Designing a minibinder against RecX

The target is the regulatory protein RecX from Clostridia, possibly a single domain of it.

Target sequence: MMEEEQRLLCQKAKRKALRLLEQRDRTEQNLRQKLAQNGYPPEAVEAAVEYVKSFGYVDDERYARNYLTYRLQTKSKQRLFQELYQRGISYEKLQEAWEEVTTYEDVDEKAMIRRQIRRKYAPGTKLDEVHLRRLYGFLARRGFQFEDIRAVLEEEGIEKV

Starting binder: MSKTASEKYIKKLAKILHDGYFTSNVFNSMLFDIEHGSGLSKKELKEVEEDLLEFAIDYFINN

Predicted complex (target, then binder):
Amino acid sequence: MMEEEQRLLCQKAKRKALRLLEQRDRTEQNLRQKLAQNGYPPEAVEAAVEYVKSFGYVDDERYARNYLTYRLQTKSKQRLFQELYQRGISYEKLQEAWEEVTTYEDVDEKAMIRRQIRRKYAPGTKLDEVHLRRLYGFLARRGFQFEDIRAVLEEEGIEKV
Amino acid sequence: MSKTASEKYIKKLAKILHDGYFTSNVFNSMLFDIEHGSGLSKKELKEVEEDLLEFAIDYFINN
Repeated sequence: MMEEEQRLLCQKAKRKALRLLEQRDRTEQNLRQKLAQNGYPPEAVEAAVEYVKSFGYVDDERYARNYLTYRLQTKSKQRLFQELYQRGISYEKLQEAWEEVTTYEDVDEKAMIRRQIRRKYAPGTKLDEVHLRRLYGFLARRGFQFEDIRAVLEEEGIEKV
Repeated sequence: MSKTASEKYIKKLAKILHDGYFTSNVFNSMLFDIEHGSGLSKKELKEVEEDLLEFAIDYFINN
């Protein structure tokens, strides 16, 4: 491969990376995947990623902070960390982002569960098995702990009939 | 195929529940291990995880 041809591929990859990031914020892993899917060889992908990182256009900790900020009131920490880890963000960066986002904000997962339950049912409501299973599933899929769900249901007086 | 895989993991979950050391952390570790070590397809993983979730929910509703 001629050195000039390789240099042109790197330039094209950098321009593609800038266009992809203009659309929305992305994790480093997602950007690498998108560039590879567009046919750029690994050396061009690496050059483009390093280029946009040097300007702060890709920043996994910033991505994590924004992701957490908009979702921490509806999903558990564990679920959010799982989602971000799948997107290629290291646990170290996830923990740093979490501590920053929660510096002035209390996170009370039982209060989150209670709020969701009260949107659907008044305290003391008795639920058949179908509705109770649906409620458990809704909360468990958001990553809330079974123990906490049960505890809050008991506190709210919601019982199976 | 996924039905057979679900049965295997449901037996493991049932033992954990009956032995009394179930926690959400244990459950989530089990799901993580299946996702990263089972060799199941993406479709099979989704089915197995839903089956395990429904089994756990049923346990909590009736116990």

All structures and binding effects here, however believable, are computed predictions rather than measurements.

The first candidate, p.Ser24Asp + p.Glu35Phe + p.Lys46Glu, scores about level with the starting binder, which remains the working design. In binder helix 2, Asp24 hydrogen-bonds to the backbone of target Phe146 and Glu147, but brings a negative charge close to Glu147. Phe35 trades a hydrogen bond with target Gln86 for packing against Gln82 and Gln86. Position 46 stays off the interface.

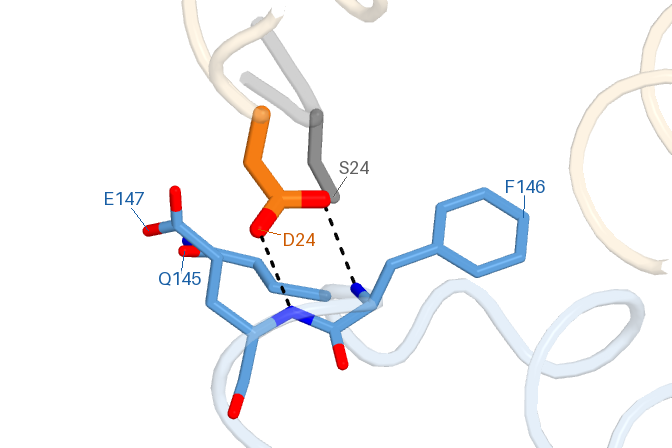
Binder p.Ser24Asp beside target Gln145, Phe146 and Glu147, with the old side chain gray, the new one orange and the target blue. The close-ups each come from a single predicted structure, whose polar contacts are dashed; the text counts only contacts that most of the models share.

With p.Thr23Lys + p.Ile57Met + p.Phe60Tyr + p.Asn63Met, the binder underperforms badly in silico, and no reliable complex emerges. Loop positions 23 and 63 only graze the target beforehand, whereas Ile57 and Phe60 in helix 3 both lie against target Tyr136 and Phe146. Disturbing that hydrophobic fit is the likelier cause.

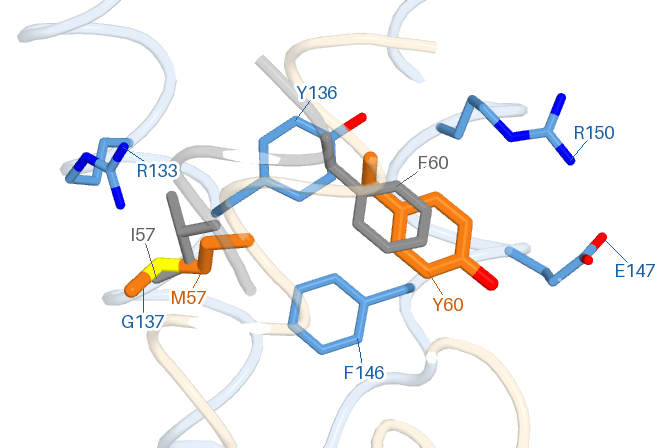
Binder p.Ile57Met + p.Phe60Tyr near target Arg133, Tyr136, Phe146 and Arg150.

The single substitution p.His36Tyr makes little computed difference and is not kept. His36 in helix 2 has no lasting contact with the target. The larger tyrosine reaches target Tyr85, but that contact brings no clear gain here.

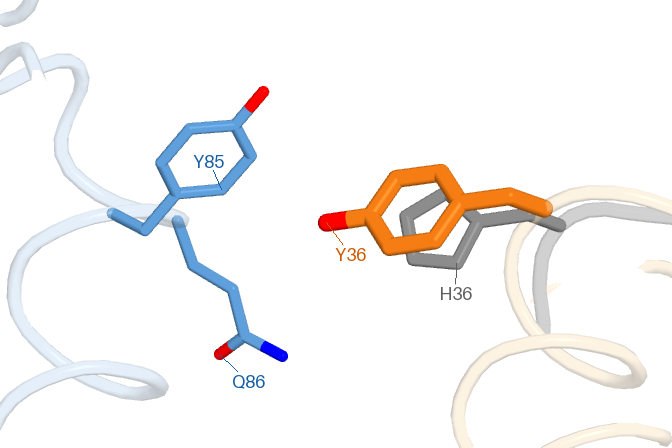
Binder p.His36Tyr near target Tyr85 and Gln86.

Next, p.Leu17Val + p.Ser24Asp + p.Glu35Phe outperforms the starting binder in silico and becomes the working design. Asp24 again bonds to the target backbone, and Phe35 rests against target Gln82 and Gln86, adding a backbone hydrogen bond to the latter. Binder Glu49 gains a salt bridge with target Arg79. This candidate differs from the first only at positions 17 and 46, both off the interface, so the contacts do not readily explain why it fares better.

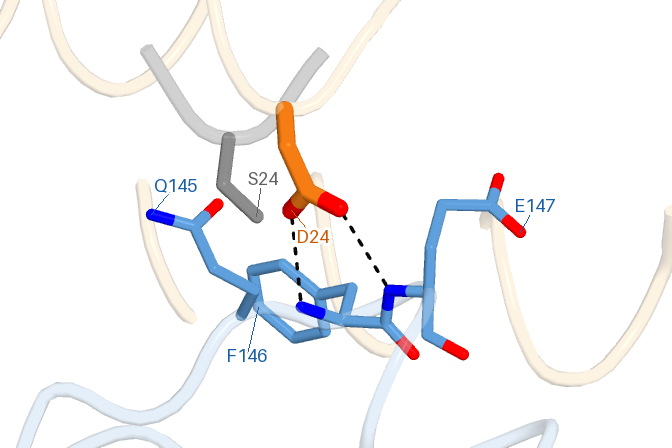
Binder p.Ser24Asp beside target Gln145, Phe146 and Glu147.

On this background, p.His36Tyr scores above the working design and is carried forward. His36 by now touches target Tyr85, and tyrosine extends the contact to Tyr91. Binder Phe32 also meets target Tyr91, and binder Phe35 meets target Tyr85. An aromatic cluster seems to form, which may explain why the same substitution does little while position 35 is glutamate.

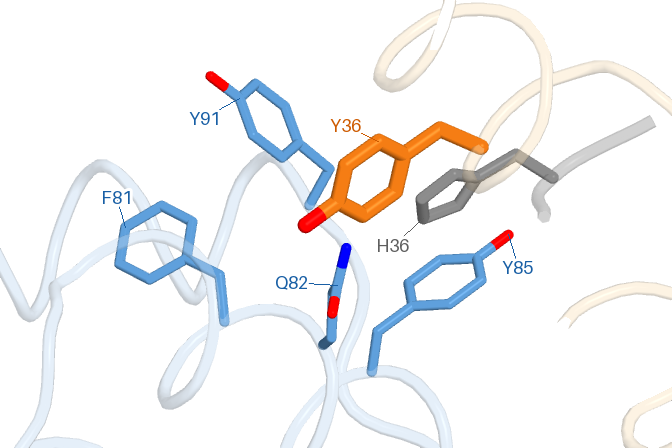
Binder p.His36Tyr among target Phe81, Gln82, Tyr85 and Tyr91.

The combination p.Val17Leu + p.Phe27Tyr + p.Phe35Leu + p.Ile61Val is computed to be strongly unfavorable, and the binder shifts on the target. Position 27 leaves target Phe146 for Gln78, Leu35 loses the phenylalanine's contacts, and Asp24 loses its bonds to the target backbone. Val61 keeps most of its neighbors and Leu17 remains outside the interface, so suspicion falls on the two altered phenylalanines.

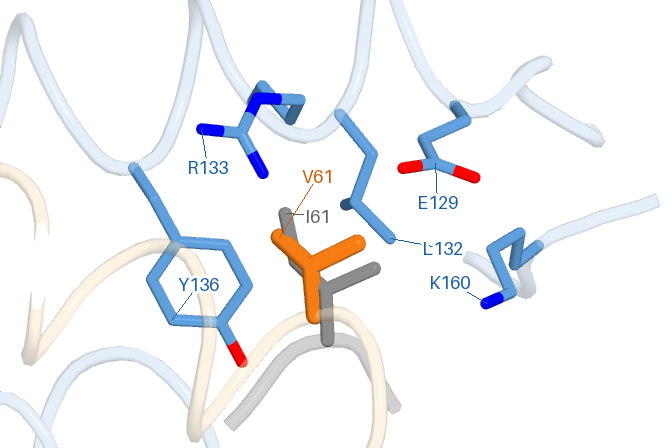
Binder p.Ile61Val near target Glu129, Leu132, Arg133, Tyr136 and Lys160.

For p.Phe35Thr + p.Leu53Ile + p.Ala56Phe + p.Asp58Glu, the prediction falls far below the working design. Small Thr35 only brushes target Gln82 and Tyr85, and Ile53 in helix 3 no longer reaches target Phe146. Phe56 adds contact with target Tyr136 and Glu58 preserves the salt bridge to target Arg133, but Asp24 again loses its bonds to the target backbone. The added bulk apparently cannot offset the losses.

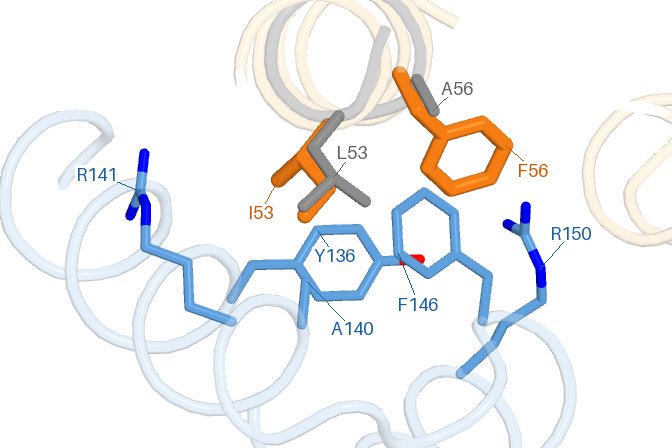
Binder p.Leu53Ile + p.Ala56Phe near target Tyr136, Ala140, Arg141 and Phe146.

The candidate p.Tyr36Phe + p.Lys42Met + p.Asp58Gln + p.Ile61Lys underperforms heavily in silico, without a dependable binding mode. Gln58 cannot form the salt bridge to target Arg133, and Lys61 brings positive charge to a site bordered by target Arg133 and Lys160. Either could hurt, though neither can be separated from the changes facing target Tyr85, Tyr91 and Gln86.

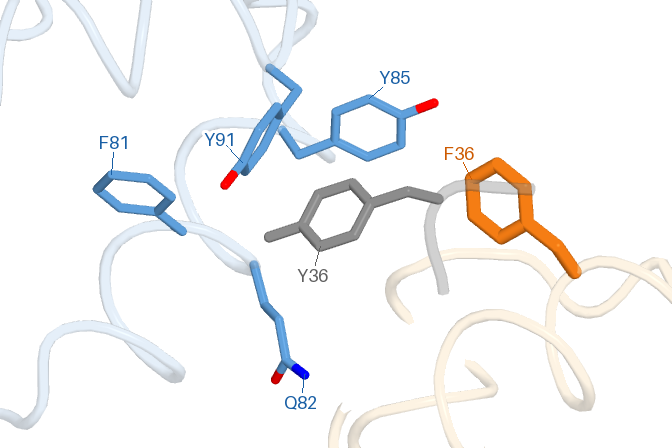
Binder p.Tyr36Phe, overlaid on the working design's pose, near target Phe81, Tyr85 and Tyr91.

On its own, p.Glu49Gln scores below the working design. Glu49 in helix 3 forms a salt bridge with target Arg79, while the neutral amide hydrogen-bonds to target Gln82 instead. The side chains are nearly the same size, so the charge is probably what matters.

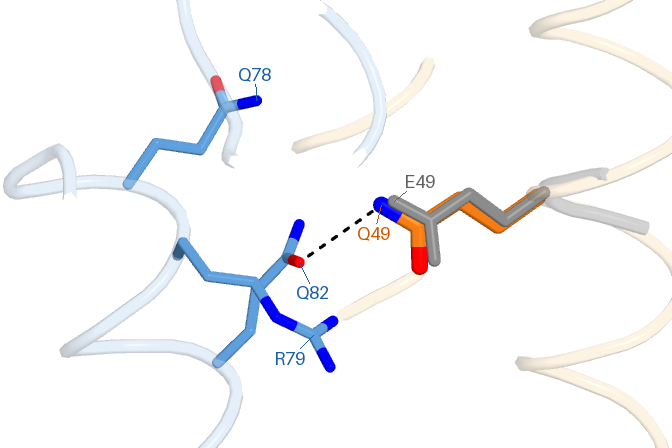
Binder p.Glu49Gln near target Gln78, Arg79 and Gln82.

The substitution p.Phe35Met is computed to be very unfavorable. The phenyl ring lies against target Gln82, Tyr85 and Gln86, whereas methionine just skims Gln86, and binder Phe32 loses target Tyr91. This suggests that the site needs a broad, rigid ring and that hydrophobicity alone is insufficient.

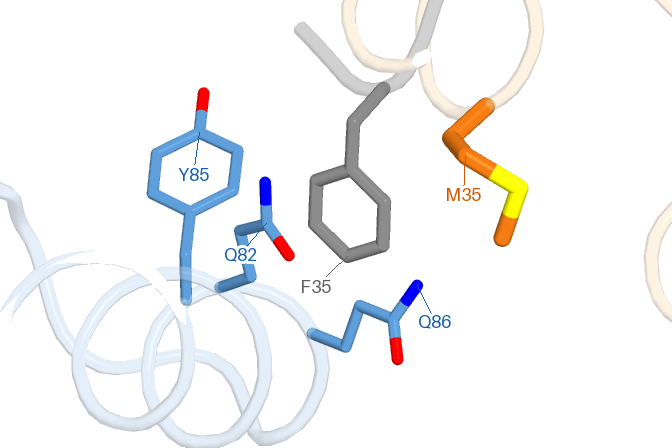
Binder p.Phe35Met near target Gln82, Tyr85 and Gln86.

With p.Ile61Glu, the binder scores far below the working design and cannot be placed reliably. Ile61, near the end of helix 3, nestles among target Glu129, Leu132, Arg133, Tyr136 and Lys160. Despite the basic neighbors, a carboxylate probably suits this site poorly, since it replaces nonpolar contact and may be repelled by Glu129.

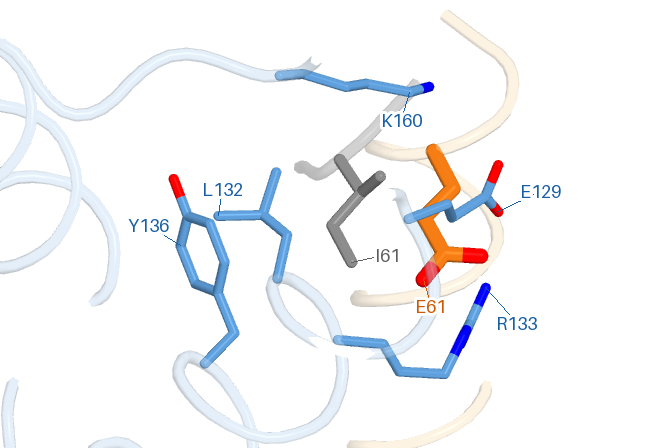
Binder p.Ile61Glu, overlaid on the working design's pose, near target Glu129, Leu132, Arg133, Tyr136 and Lys160.

In silico, p.Phe27Tyr + p.Ala56Lys + p.Asn62Asp underperforms by a wide margin. Tyr27 again gives up target Phe146, although Lys56 still touches it, and Asp62 sets a negative charge near target Glu129. Binder Asp24 also loses its bond to the target's Phe146 backbone. The hydroxyl at position 27 may be poorly tolerated, but it is never tested alone.

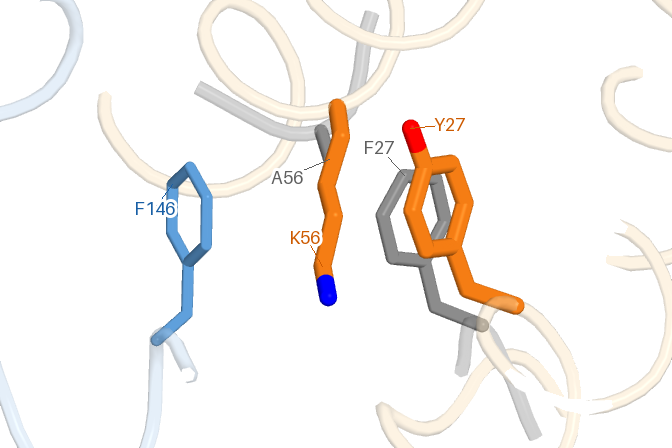
Binder p.Ala56Lys + p.Phe27Tyr around target Phe146.

The set p.Phe27Leu + p.Phe35Met + p.Glu50Asp + p.Leu53Met scores below the working design. Leu27 retains target Phe146 and Asp50 retains the salt bridge to target Arg141, but Met35 disengages and Met53 loses contact with that arginine. The drop is smaller than for p.Phe35Met alone, a reminder that effects need not add up.

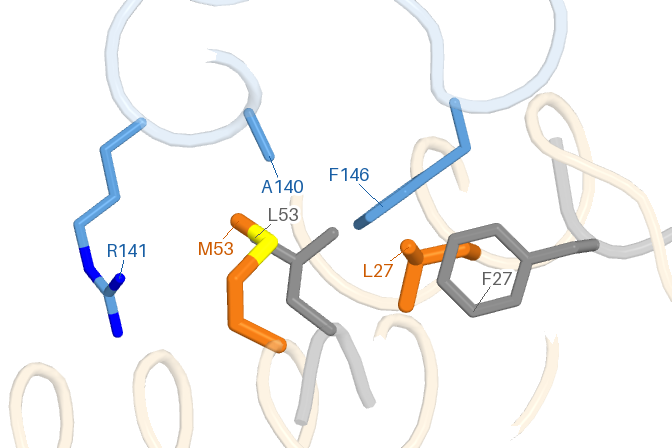
Binder p.Leu53Met + p.Phe27Leu near target Ala140, Arg141 and Phe146.

Taken alone, p.Leu53Met is computed to be unfavorable. Leu53 spans target Ala140, Arg141 and Phe146, while methionine misses Arg141. Since isoleucine misses Phe146, the particular branching of leucine seems best suited to covering this patch.

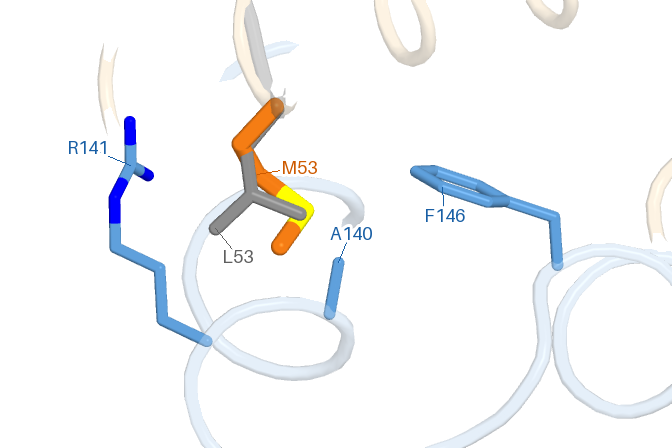
Binder p.Leu53Met against target Ala140, Arg141 and Phe146.

The candidate p.Ala5Leu + p.Lys42Ala + p.Glu50Asp + p.Ile61Val outperforms the working design in silico and replaces it. Val61 keeps contact with target Glu129, Leu132, Arg133 and Tyr136, and its backbone hydrogen-bonds to target Lys160. Ala42 largely withdraws from target Gln86, Asp50 gives up the salt bridge with target Arg141, and Leu5 in helix 1 is off the interface. The contacts do not clearly explain the gain, and no one substitution can be credited.

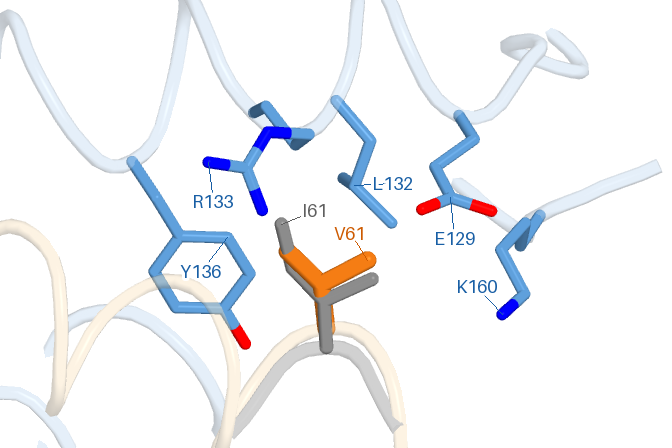
Binder p.Ile61Val among target Glu129, Leu132, Arg133, Tyr136 and Lys160.

Against this design, p.Phe27Tyr + p.Phe35Met + p.Tyr36Phe + p.Glu49Pro is computed to be highly unfavorable, yielding no trustworthy complex. It alters the rings that meet target Phe146, Gln82, Tyr85 and Tyr91. Proline also removes the charge paired with target Arg79 and may distort helix 3.

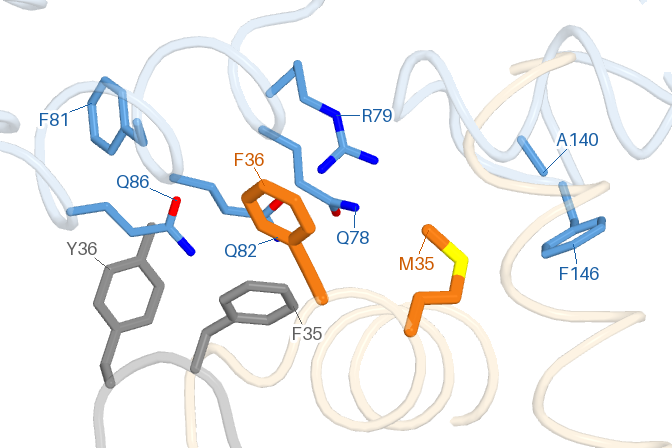
Binder p.Phe35Met + p.Tyr36Phe, overlaid on the working design's pose, with target Arg79, Phe81, Gln82 and Gln86.

With p.Glu49Gln + p.Asp51Ala + p.Leu53Ile, the binder scores far below the working design. Gln49 forfeits the salt bridge to target Arg79 and Ile53 loses target Phe146, while position 51 makes no regular contact either way. Both losses echo earlier candidates and plausibly compound each other.

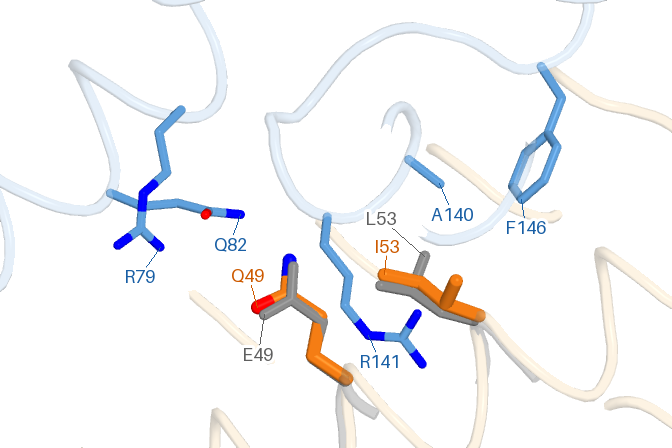
Binder p.Leu53Ile + p.Glu49Gln near target Arg79, Gln82, Ala140, Arg141 and Phe146.

The combination p.Leu31Lys + p.Phe32Tyr + p.Phe35Leu + p.Asn62Asp underperforms sharply in silico. Lys31 hardly reaches target Gln78, and Tyr32 loses target Tyr91, though Leu35 holds on to target Gln82. Asp62 pairs with target Arg133 but lies near Glu129, and binder Glu49 loses target Arg79. The new salt bridge seems a poor exchange for these losses.

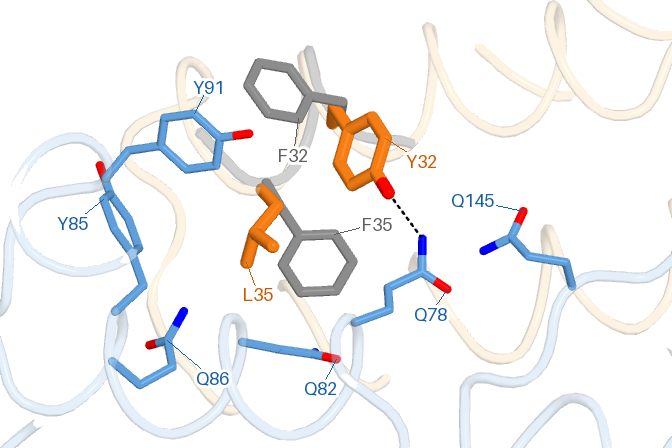
Binder p.Phe35Leu + p.Phe32Tyr near target Gln82, Tyr85, Gln86 and Tyr91.

For p.Asp24Leu + p.Leu31His + p.Leu45Phe + p.Glu54Ile, the computed result is strongly unfavorable, with no convincing bound arrangement. Leucine cannot make Asp24's side-chain hydrogen bonds to the target backbone, and isoleucine cannot replace Glu54's salt bridges to target Arg133 and Arg141. Positions 31 and 45 have little or no prior contact, so the lost polar anchors are the likelier cause.

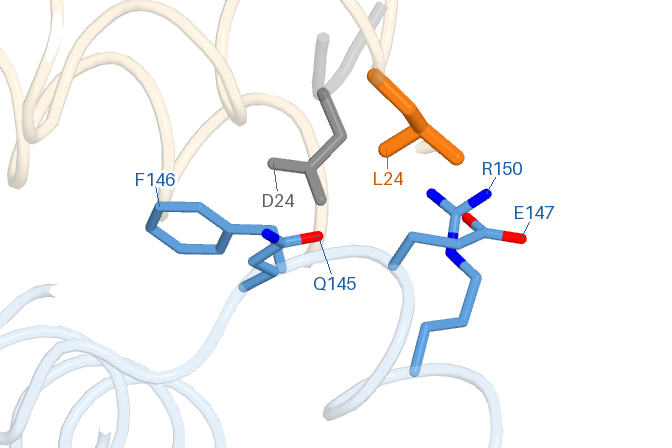
Binder p.Asp24Leu beside target Gln145, Phe146, Glu147 and Arg150.

The best design overall carries p.Ala5Leu + p.Leu17Val + p.Ser24Asp + p.Glu35Phe + p.His36Tyr + p.Lys42Ala + p.Glu50Asp + p.Ile61Val. It scores far above the starting binder, with a confidently predicted interface.

Final binder: MSKTLSEKYIKKLAKIVHDGYFTDNVFNSMLFDIFYGSGLSAKELKEVEDDLLEFAIDYFVNN

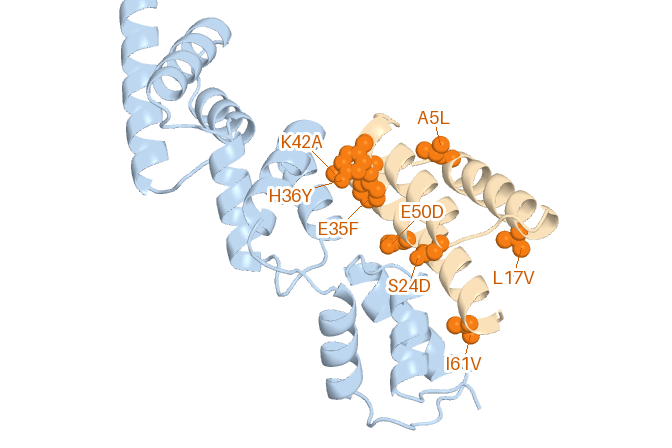
The final complex, with the target pale blue, the binder pale orange and side chains that differ from the start as orange spheres.

The predictions favor a binder that covers two patches of RecX. Binder Phe32, Phe35 and Tyr36 present aromatic rings to target Gln82, Tyr85 and Tyr91, with the clearest evidence at positions 35 and 36. Binder Phe27, Leu53, Ala56, Ile57 and Phe60 surround target Phe146 with nonpolar side chains, and a branched valine or isoleucine at position 61 meets target Leu132 and Tyr136. Around these patches, the models favor a small hydrogen-bonding residue at binder position 24 for the target backbone, and acidic residues at positions 49, 54 and 58 for target Arg79, Arg133 and Arg141.

They disfavor replacing binder Phe35 with a nonaromatic residue, reshaping Leu53, neutralizing Glu49 or putting charge at position 61. Tyrosine at position 27 and aspartate at position 62 also look risky, although both appear only alongside other substitutions.